Client: The target is a protein tyrosine phosphatase from Polaromonas sp. YR568: MARPSIHVLFVSCANRARSILAEACLNQLGKGRFHAFSCGMPGHTGGPIPEPVLEVLETASVATAGLHSKSWNEFTRMGTPRMDFVISLDEATARQHPSWPGQPDTALWGSPAILLPGIDSSELKTMSLQTLYSLRRRLELLVALPMHGSDRAALRSDIRDMAHMA

The starting minibinder is: MSRRALLALAGRDAEEALDRLIRRAERALRSGSAKDRAALRSFRLFFLHMRDRYRRRRRRFGESAEASFRPFAIRLAEIVLDFLRLNR

Co-folded model of the target and the binder:
Amino acid sequence: MARPSIHVLFVSCANRARSILAEACLNQLGKGRFHAFSCGMPGHTGGPIPEPVLEVLETASVATAGLHSKSWNEFTRMGTPRMDFVISLDEATARQHPSWPGQPDTALWGSPAILLPGIDSSELKTMSLQTLYSLRRRLELLVALPMHGSDRAALRSDIRDMAHMA
Amino acid sequence: MSRRALLALAGRDAEEALDRLIRRAERALRSGSAKDRAALRSFRLFFLHMRDRYRRRRRRFGESAEASFRPFAIRLAEIVLDFLRLNR
Repeated sequence: MARPSIHVLFVSCANRARSILAEACLNQLGKGRFHAFSCGMPGHTGGPIPEPVLEVLETASVATAGLHSKSWNEFTRMGTPRMDFVISLDEATARQHPSWPGQPDTALWGSPAILLPGIDSSELKTMSLQTLYSLRRRLELLVALPMHGSDRAALRSDIRDMAHMA
Repeated sequence: MSRRALLALAGRDAEEALDRLIRRAERALRSGSAKDRAALRSFRLFFLHMRDRYRRRRRRFGESAEASFRPFAIRLAEIVLDFLRLNR
């Protein structure tokens, strides 16, 4: 018996690096069991995804089509897909996010900001790669979780515990 | 860690694989060689939790519990052993 897809929303301030990496990686790893999305804080989104971020995904054979920075307002409107989990990648977005439709479970997977002022392309590529592997470690555990007959509370607990596996 | 070593770890059952990961984390915590003890304690607690979950599910679902947990145990072993190597 097939289970419904689990919808996961990743949030980072600008939605141009960390949450993009997480969205792309989970969509590849999840193989239809998980559908990942990403967004950021209004006023900080809309900028282009830096080429080094796209390069690390492409080198890892992770699809990049359709990735773009967007405001979390796109996930609060009627008719948007409801999320099962919302994972913030920094404390600011974890504290400041809106009320999400459908009352998803939330978690904080703290990840250092990588779009630092003055960062050059080479540094950004290195930090993006390090961030990708750190997020991938937890995402691989997430998709491998034995969800055979599991309840939602167990999955919520596992996702929150993974915050410490960076 | 080589693929052969990972397959040997999981070649018995998921409980034994998790037991070995628990013991490995405990040894690393005792040796004083781990650079990030907080993360290592979290891994150990997660292994214990997953072993308890495996035991409950094995009672209820039999062989299908093993089929679902065995790939997870292999993947967990790979991730944890890479973590231990990088943080020596």

Consultant: Every structure and outcome here is a computed prediction, with no lab measurement behind it.

Client: What happens with serine in place of the binder's Phe46, methionine in place of Phe61 and alanine in place of Ser68?

Consultant: That is expected to hurt. In the parent sequence, Phe46 on helix 3 rests against the target's Met165, Phe61 has no lasting contact, and Ser68 on helix 4 only grazes the target. The mutant cannot be placed reliably, but losing a large hydrophobic ring is a plausible cause.

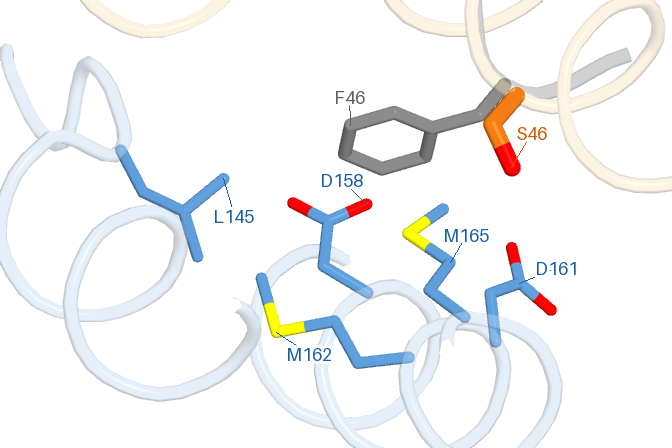
Serine (orange) replaces Phe46 (gray) near target Met162 and Met165 (blue), overlaid on the parent's pose. Only one of the repeated predictions is pictured each time, with dashes for its possible hydrogen bonds; the discussion ignores those that don't recur across predictions.

Client: And glutamine in place of Phe61, alone?

Consultant: It is expected to make little difference. The new pose is uncertain, but Phe61 has no regular contact to lose. The parent sequence stays.

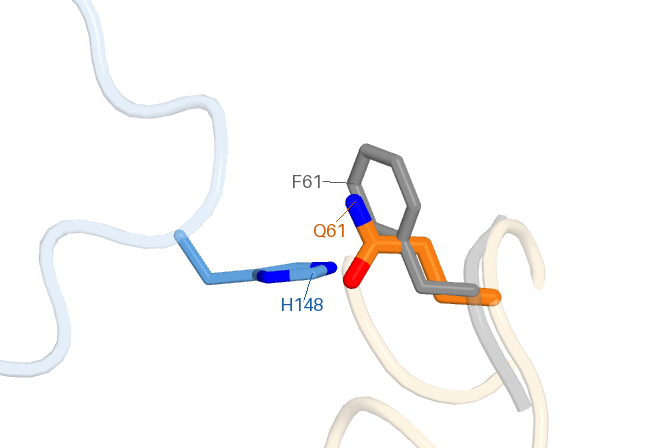
Glutamine replaces Phe61 near target His148, overlaid on the parent's pose.

Client: Leucine in place of Phe46, with glutamate in place of Leu76?

Consultant: The pair is expected to hurt. Binder Leu76, on helix 4, lies against target Leu141, where a charge would probably fit poorly, and leucine may cover Met165 less well than phenylalanine. No dependable pose emerges, and either mutation could be responsible.

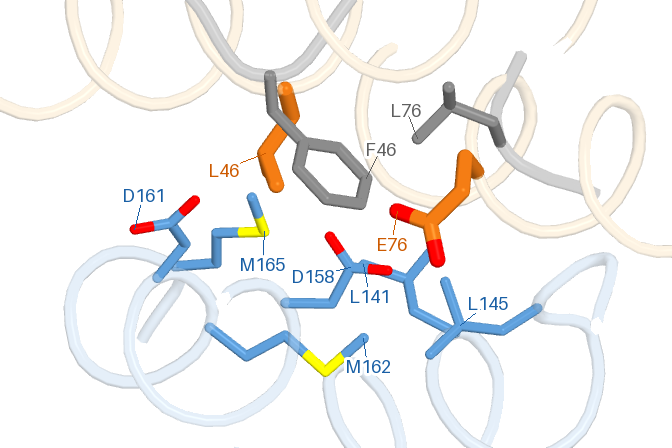
Leu46 and Glu76 near target Leu141 and Met165, overlaid on the parent's pose.

Client: How about aspartate in place of Ala39 and asparagine in place of Phe83?

Consultant: These are expected to hurt. Ala39 just brushes target His164, Phe83 has no consistent partner, and the mutant's placement is unclear, so the contacts offer no explanation.

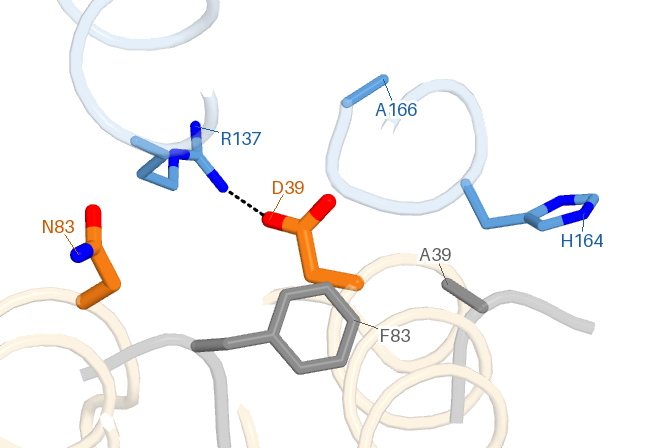
Asp39 and Asn83 with target Arg137, His164 and Ala166.

Client: Isoleucine in place of Phe46, and leucine in place of both Phe61 and Phe83?

Consultant: This design is also expected to hurt. Only Phe46 has a regular target contact, with Met165, making it the likeliest cause, though no trustworthy pose confirms that.

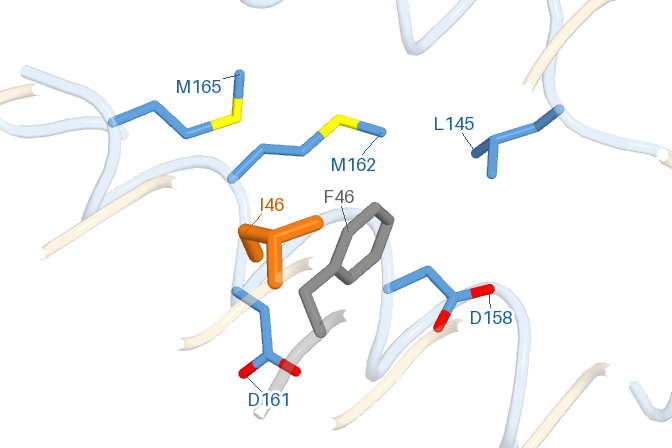
Isoleucine replaces Phe46 near target Met162 and Met165.

Client: What about leucine in place of Phe46, tyrosine in place of Arg53 and lysine in place of Phe61?

Consultant: Together they are expected to hurt. The pose is unresolved, but besides removing the ring at 46, they remove the positive charge with which Arg53, on helix 3, forms a salt bridge to target Asp158.

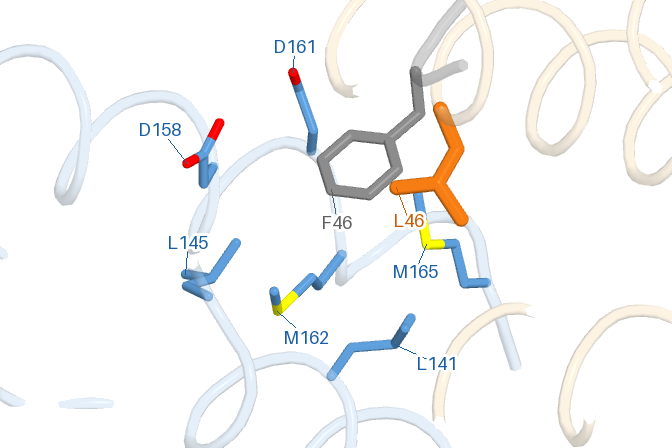
Leucine replaces Phe46 near target Leu145 and Met165, overlaid on the parent's pose.

Client: Isoleucine in place of Phe46, with tyrosine in place of Phe61?

Consultant: Again, it is expected to hurt, and the pose is doubtful. Since position 61 tolerates glutamine, suspicion falls on 46, where hydrophobicity without a broad, flat ring may be insufficient.

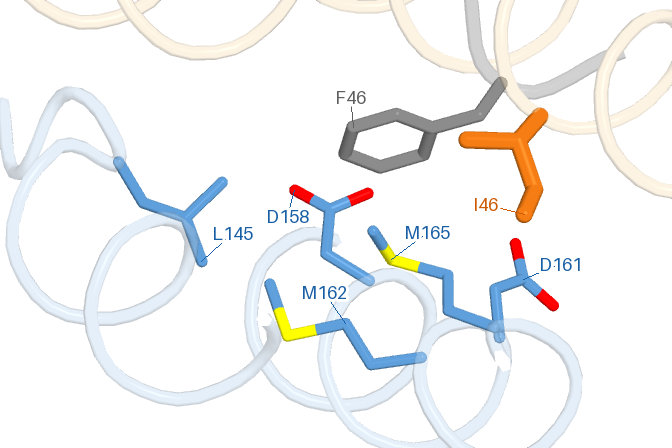
Isoleucine replaces Phe46 beside target Asp161, Met162 and Met165.

Client: Lysine in place of Leu45 and tyrosine in place of Phe69?

Consultant: This is expected to help, and it becomes the parent sequence. On helix 4, Tyr69 keeps phenylalanine's contact with target Pro146 and also reaches His148, which gains a hydrogen bond from binder Arg57. On helix 3, Lys45 grazes target Asp161, where leucine had no stable contact. Both the polar ring and the complementary charge could contribute.

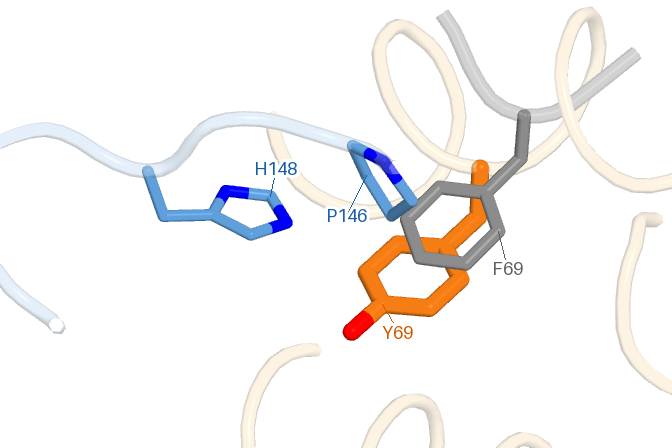
Tyrosine replaces Phe69 beside target Pro146 and His148.

Client: Phenylalanine in place of Met50, tryptophan in place of Phe72 and aspartate in place of Arg75?

Consultant: Those are expected to hurt badly. Met50 sits against target Leu145, and Phe72 against Ala144, Leu145 and Pro146, so larger rings may crowd that patch. Aspartate would turn Arg75's salt bridge with target Glu140 into a meeting of like charges. With no reliable pose, these remain inferences.

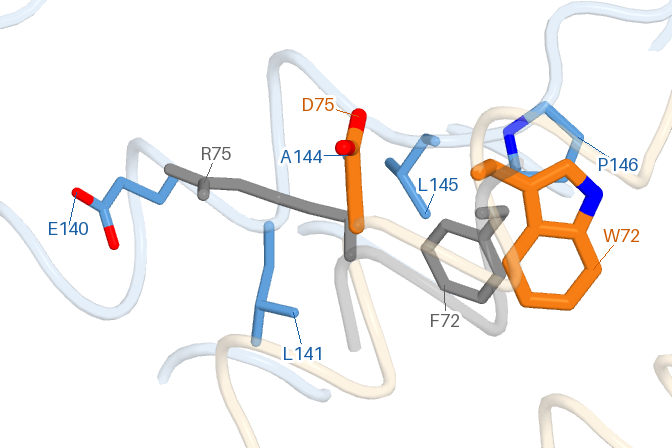
Trp72 and Asp75 near target Glu140, Ala144 and Leu145, overlaid on the parent's pose.

Client: Arginine in place of Ser68, with aspartate in place of Phe72?

Consultant: The combination is expected to hurt. It removes the serine that now hydrogen-bonds to target His148 and puts a charge where Phe72 covers a nonpolar surface. How the mutant would sit is unclear.

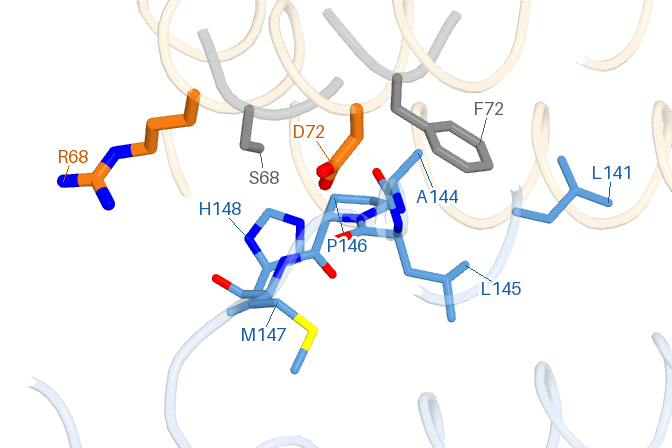
Arg68 and Asp72 near target Leu145, Pro146 and His148, overlaid on the parent's pose.

Client: Serine in place of Val80?

Consultant: That is expected to help greatly, and it is carried forward. Val80, on helix 4, has no persistent target contact, and serine merely skims Met165, but the binder shifts. Its Lys45 now lies against target His164, and Phe46 and His49 against Asp161, while Phe46 leaves Asp158 and Arg57 leaves His148. The gain may come from that reseating more than from serine's own contact.

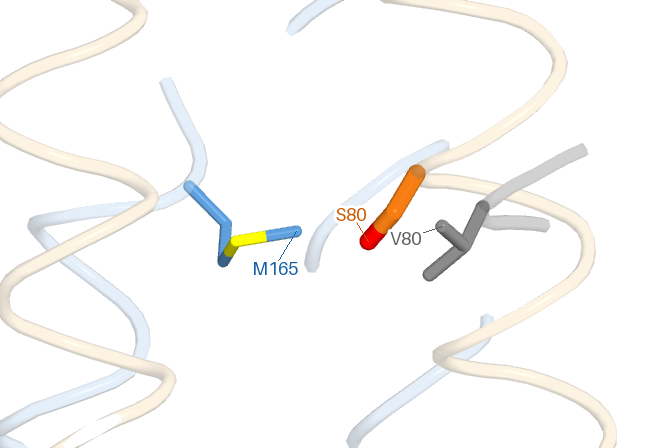
Serine replaces Val80 near target Met165.

Client: Arginine in place of Ser68, by itself?

Consultant: It is expected to leave things about level, so Ser68 stays. Arginine trades a faint contact with target Pro146 for a hydrogen bond to the His148 backbone. This suggests Asp72 caused the earlier setback, although the parent sequence has since changed.

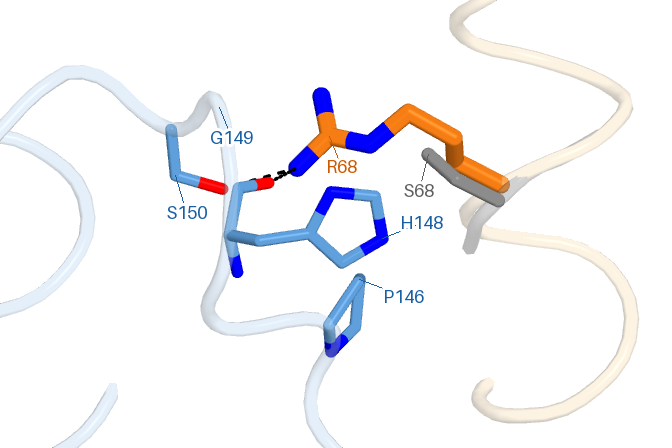
Arginine replaces Ser68 near target Pro146 and His148.

Client: Isoleucine in place of Pro71?

Consultant: That is expected to hurt severely. Both residues only graze target Ala144, and binder Phe46 even gains contact with Leu141, so the contacts don't account for it. Proline may give helix 4 a shape the interface needs.

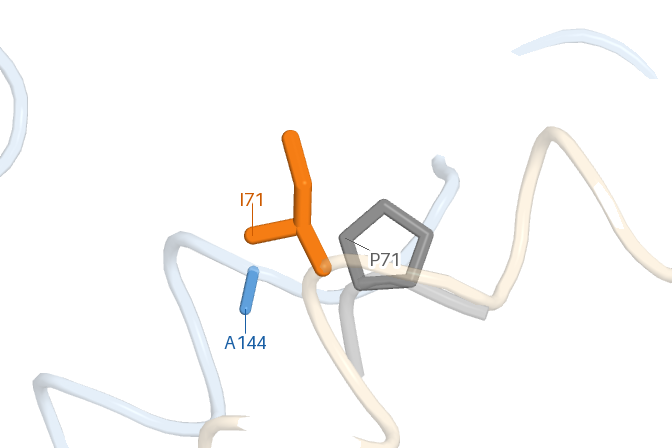
Isoleucine replaces Pro71 beside target Ala144.

Client: Isoleucine in place of Leu7, lysine in place of Arg53 and alanine in place of Ser64?

Consultant: These are expected to help, and all join the parent sequence. Lys53 keeps arginine's salt bridges to target Asp158 and Asp161 and hydrogen-bonds to the side chain and backbone of Ser157, though binder Ser42 loses its packing against His164. Positions 7 and 64 stay clear of the target, so lysine is the likeliest contributor, but it is never tested alone.

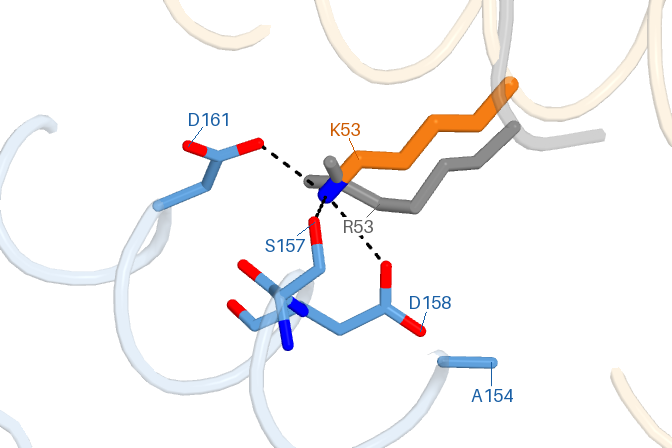
Lysine replaces Arg53 among target Ser157, Asp158 and Asp161.

Client: Tryptophan in place of Phe43 and threonine in place of Arg75?

Consultant: They are expected to be roughly neutral, and neither is kept. Trp43, on helix 3, meets target Arg137 and Met165 just as phenylalanine does. Thr75 gives up the Glu140 salt bridge but nestles against Leu141 and Ala144. Elsewhere, binder Tyr69 gains a hydrogen bond to Ser150 while Leu76 loses Met165, so gains and losses may cancel.

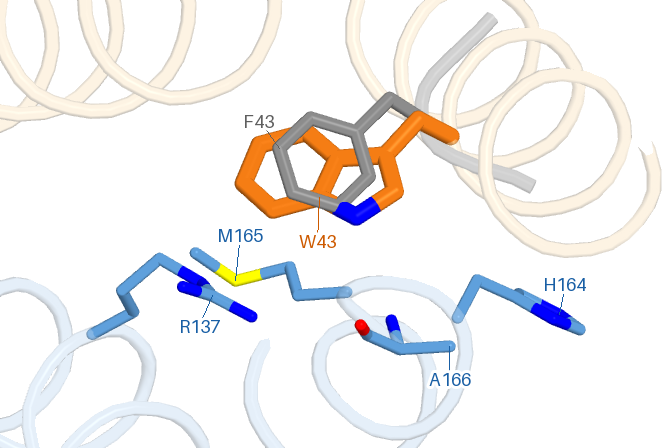
Tryptophan replaces Phe43 near target Arg137 and Met165.

Client: Which design comes out best overall?

Consultant: The one carrying Ile7, Lys45, Lys53, Ala64, Tyr69 and Ser80, predicted to be far better than the start, with a confidently modelled interface: MSRRALIALAGRDAEEALDRLIRRAERALRSGSAKDRAALRSFRKFFLHMRDKYRRRRRRFGEAAEASYRPFAIRLAEISLDFLRLNR

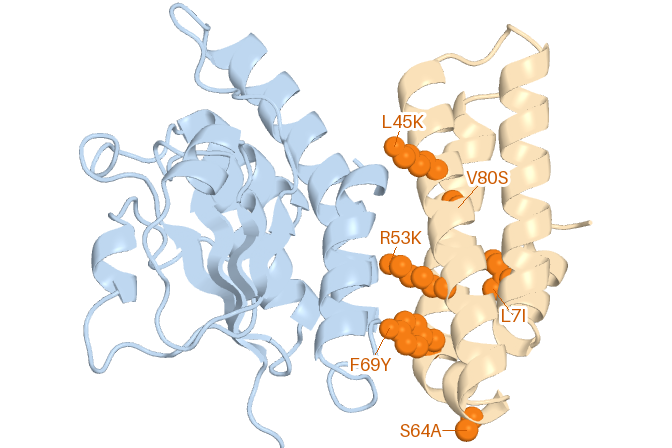
The final complex, with the target pale blue, the binder pale orange and mutated side chains as orange spheres.

Client: What does this target want from a binder?

Consultant: The predictions favor hydrophobic side chains from helices 3 and 4 over the target's Leu141, Leu145, Met162 and Met165. On the binder, that means aromatic rings at 43, 46 and 72, with Leu76 and Ile79 alongside. Tyr69 suits the border, touching target Pro146 and hydrogen-bonding to Asp158.

The target's acidic Asp158 and Asp161 are met by the binder's Lys53, Arg57 and polar His49, while Lys45 rests on target His164. Arg75 pairs with target Glu140, though that bridge appears replaceable.

The clearest single-mutation lessons lie at the interface's fringe: serine is favored over valine at 80, and proline over isoleucine at 71. On evidence from combined mutations only, the predictions argue against shrinking Phe46, enlarging Met50 and Phe72 together, losing the charge at 53, or placing acids at 72, 75 or 76.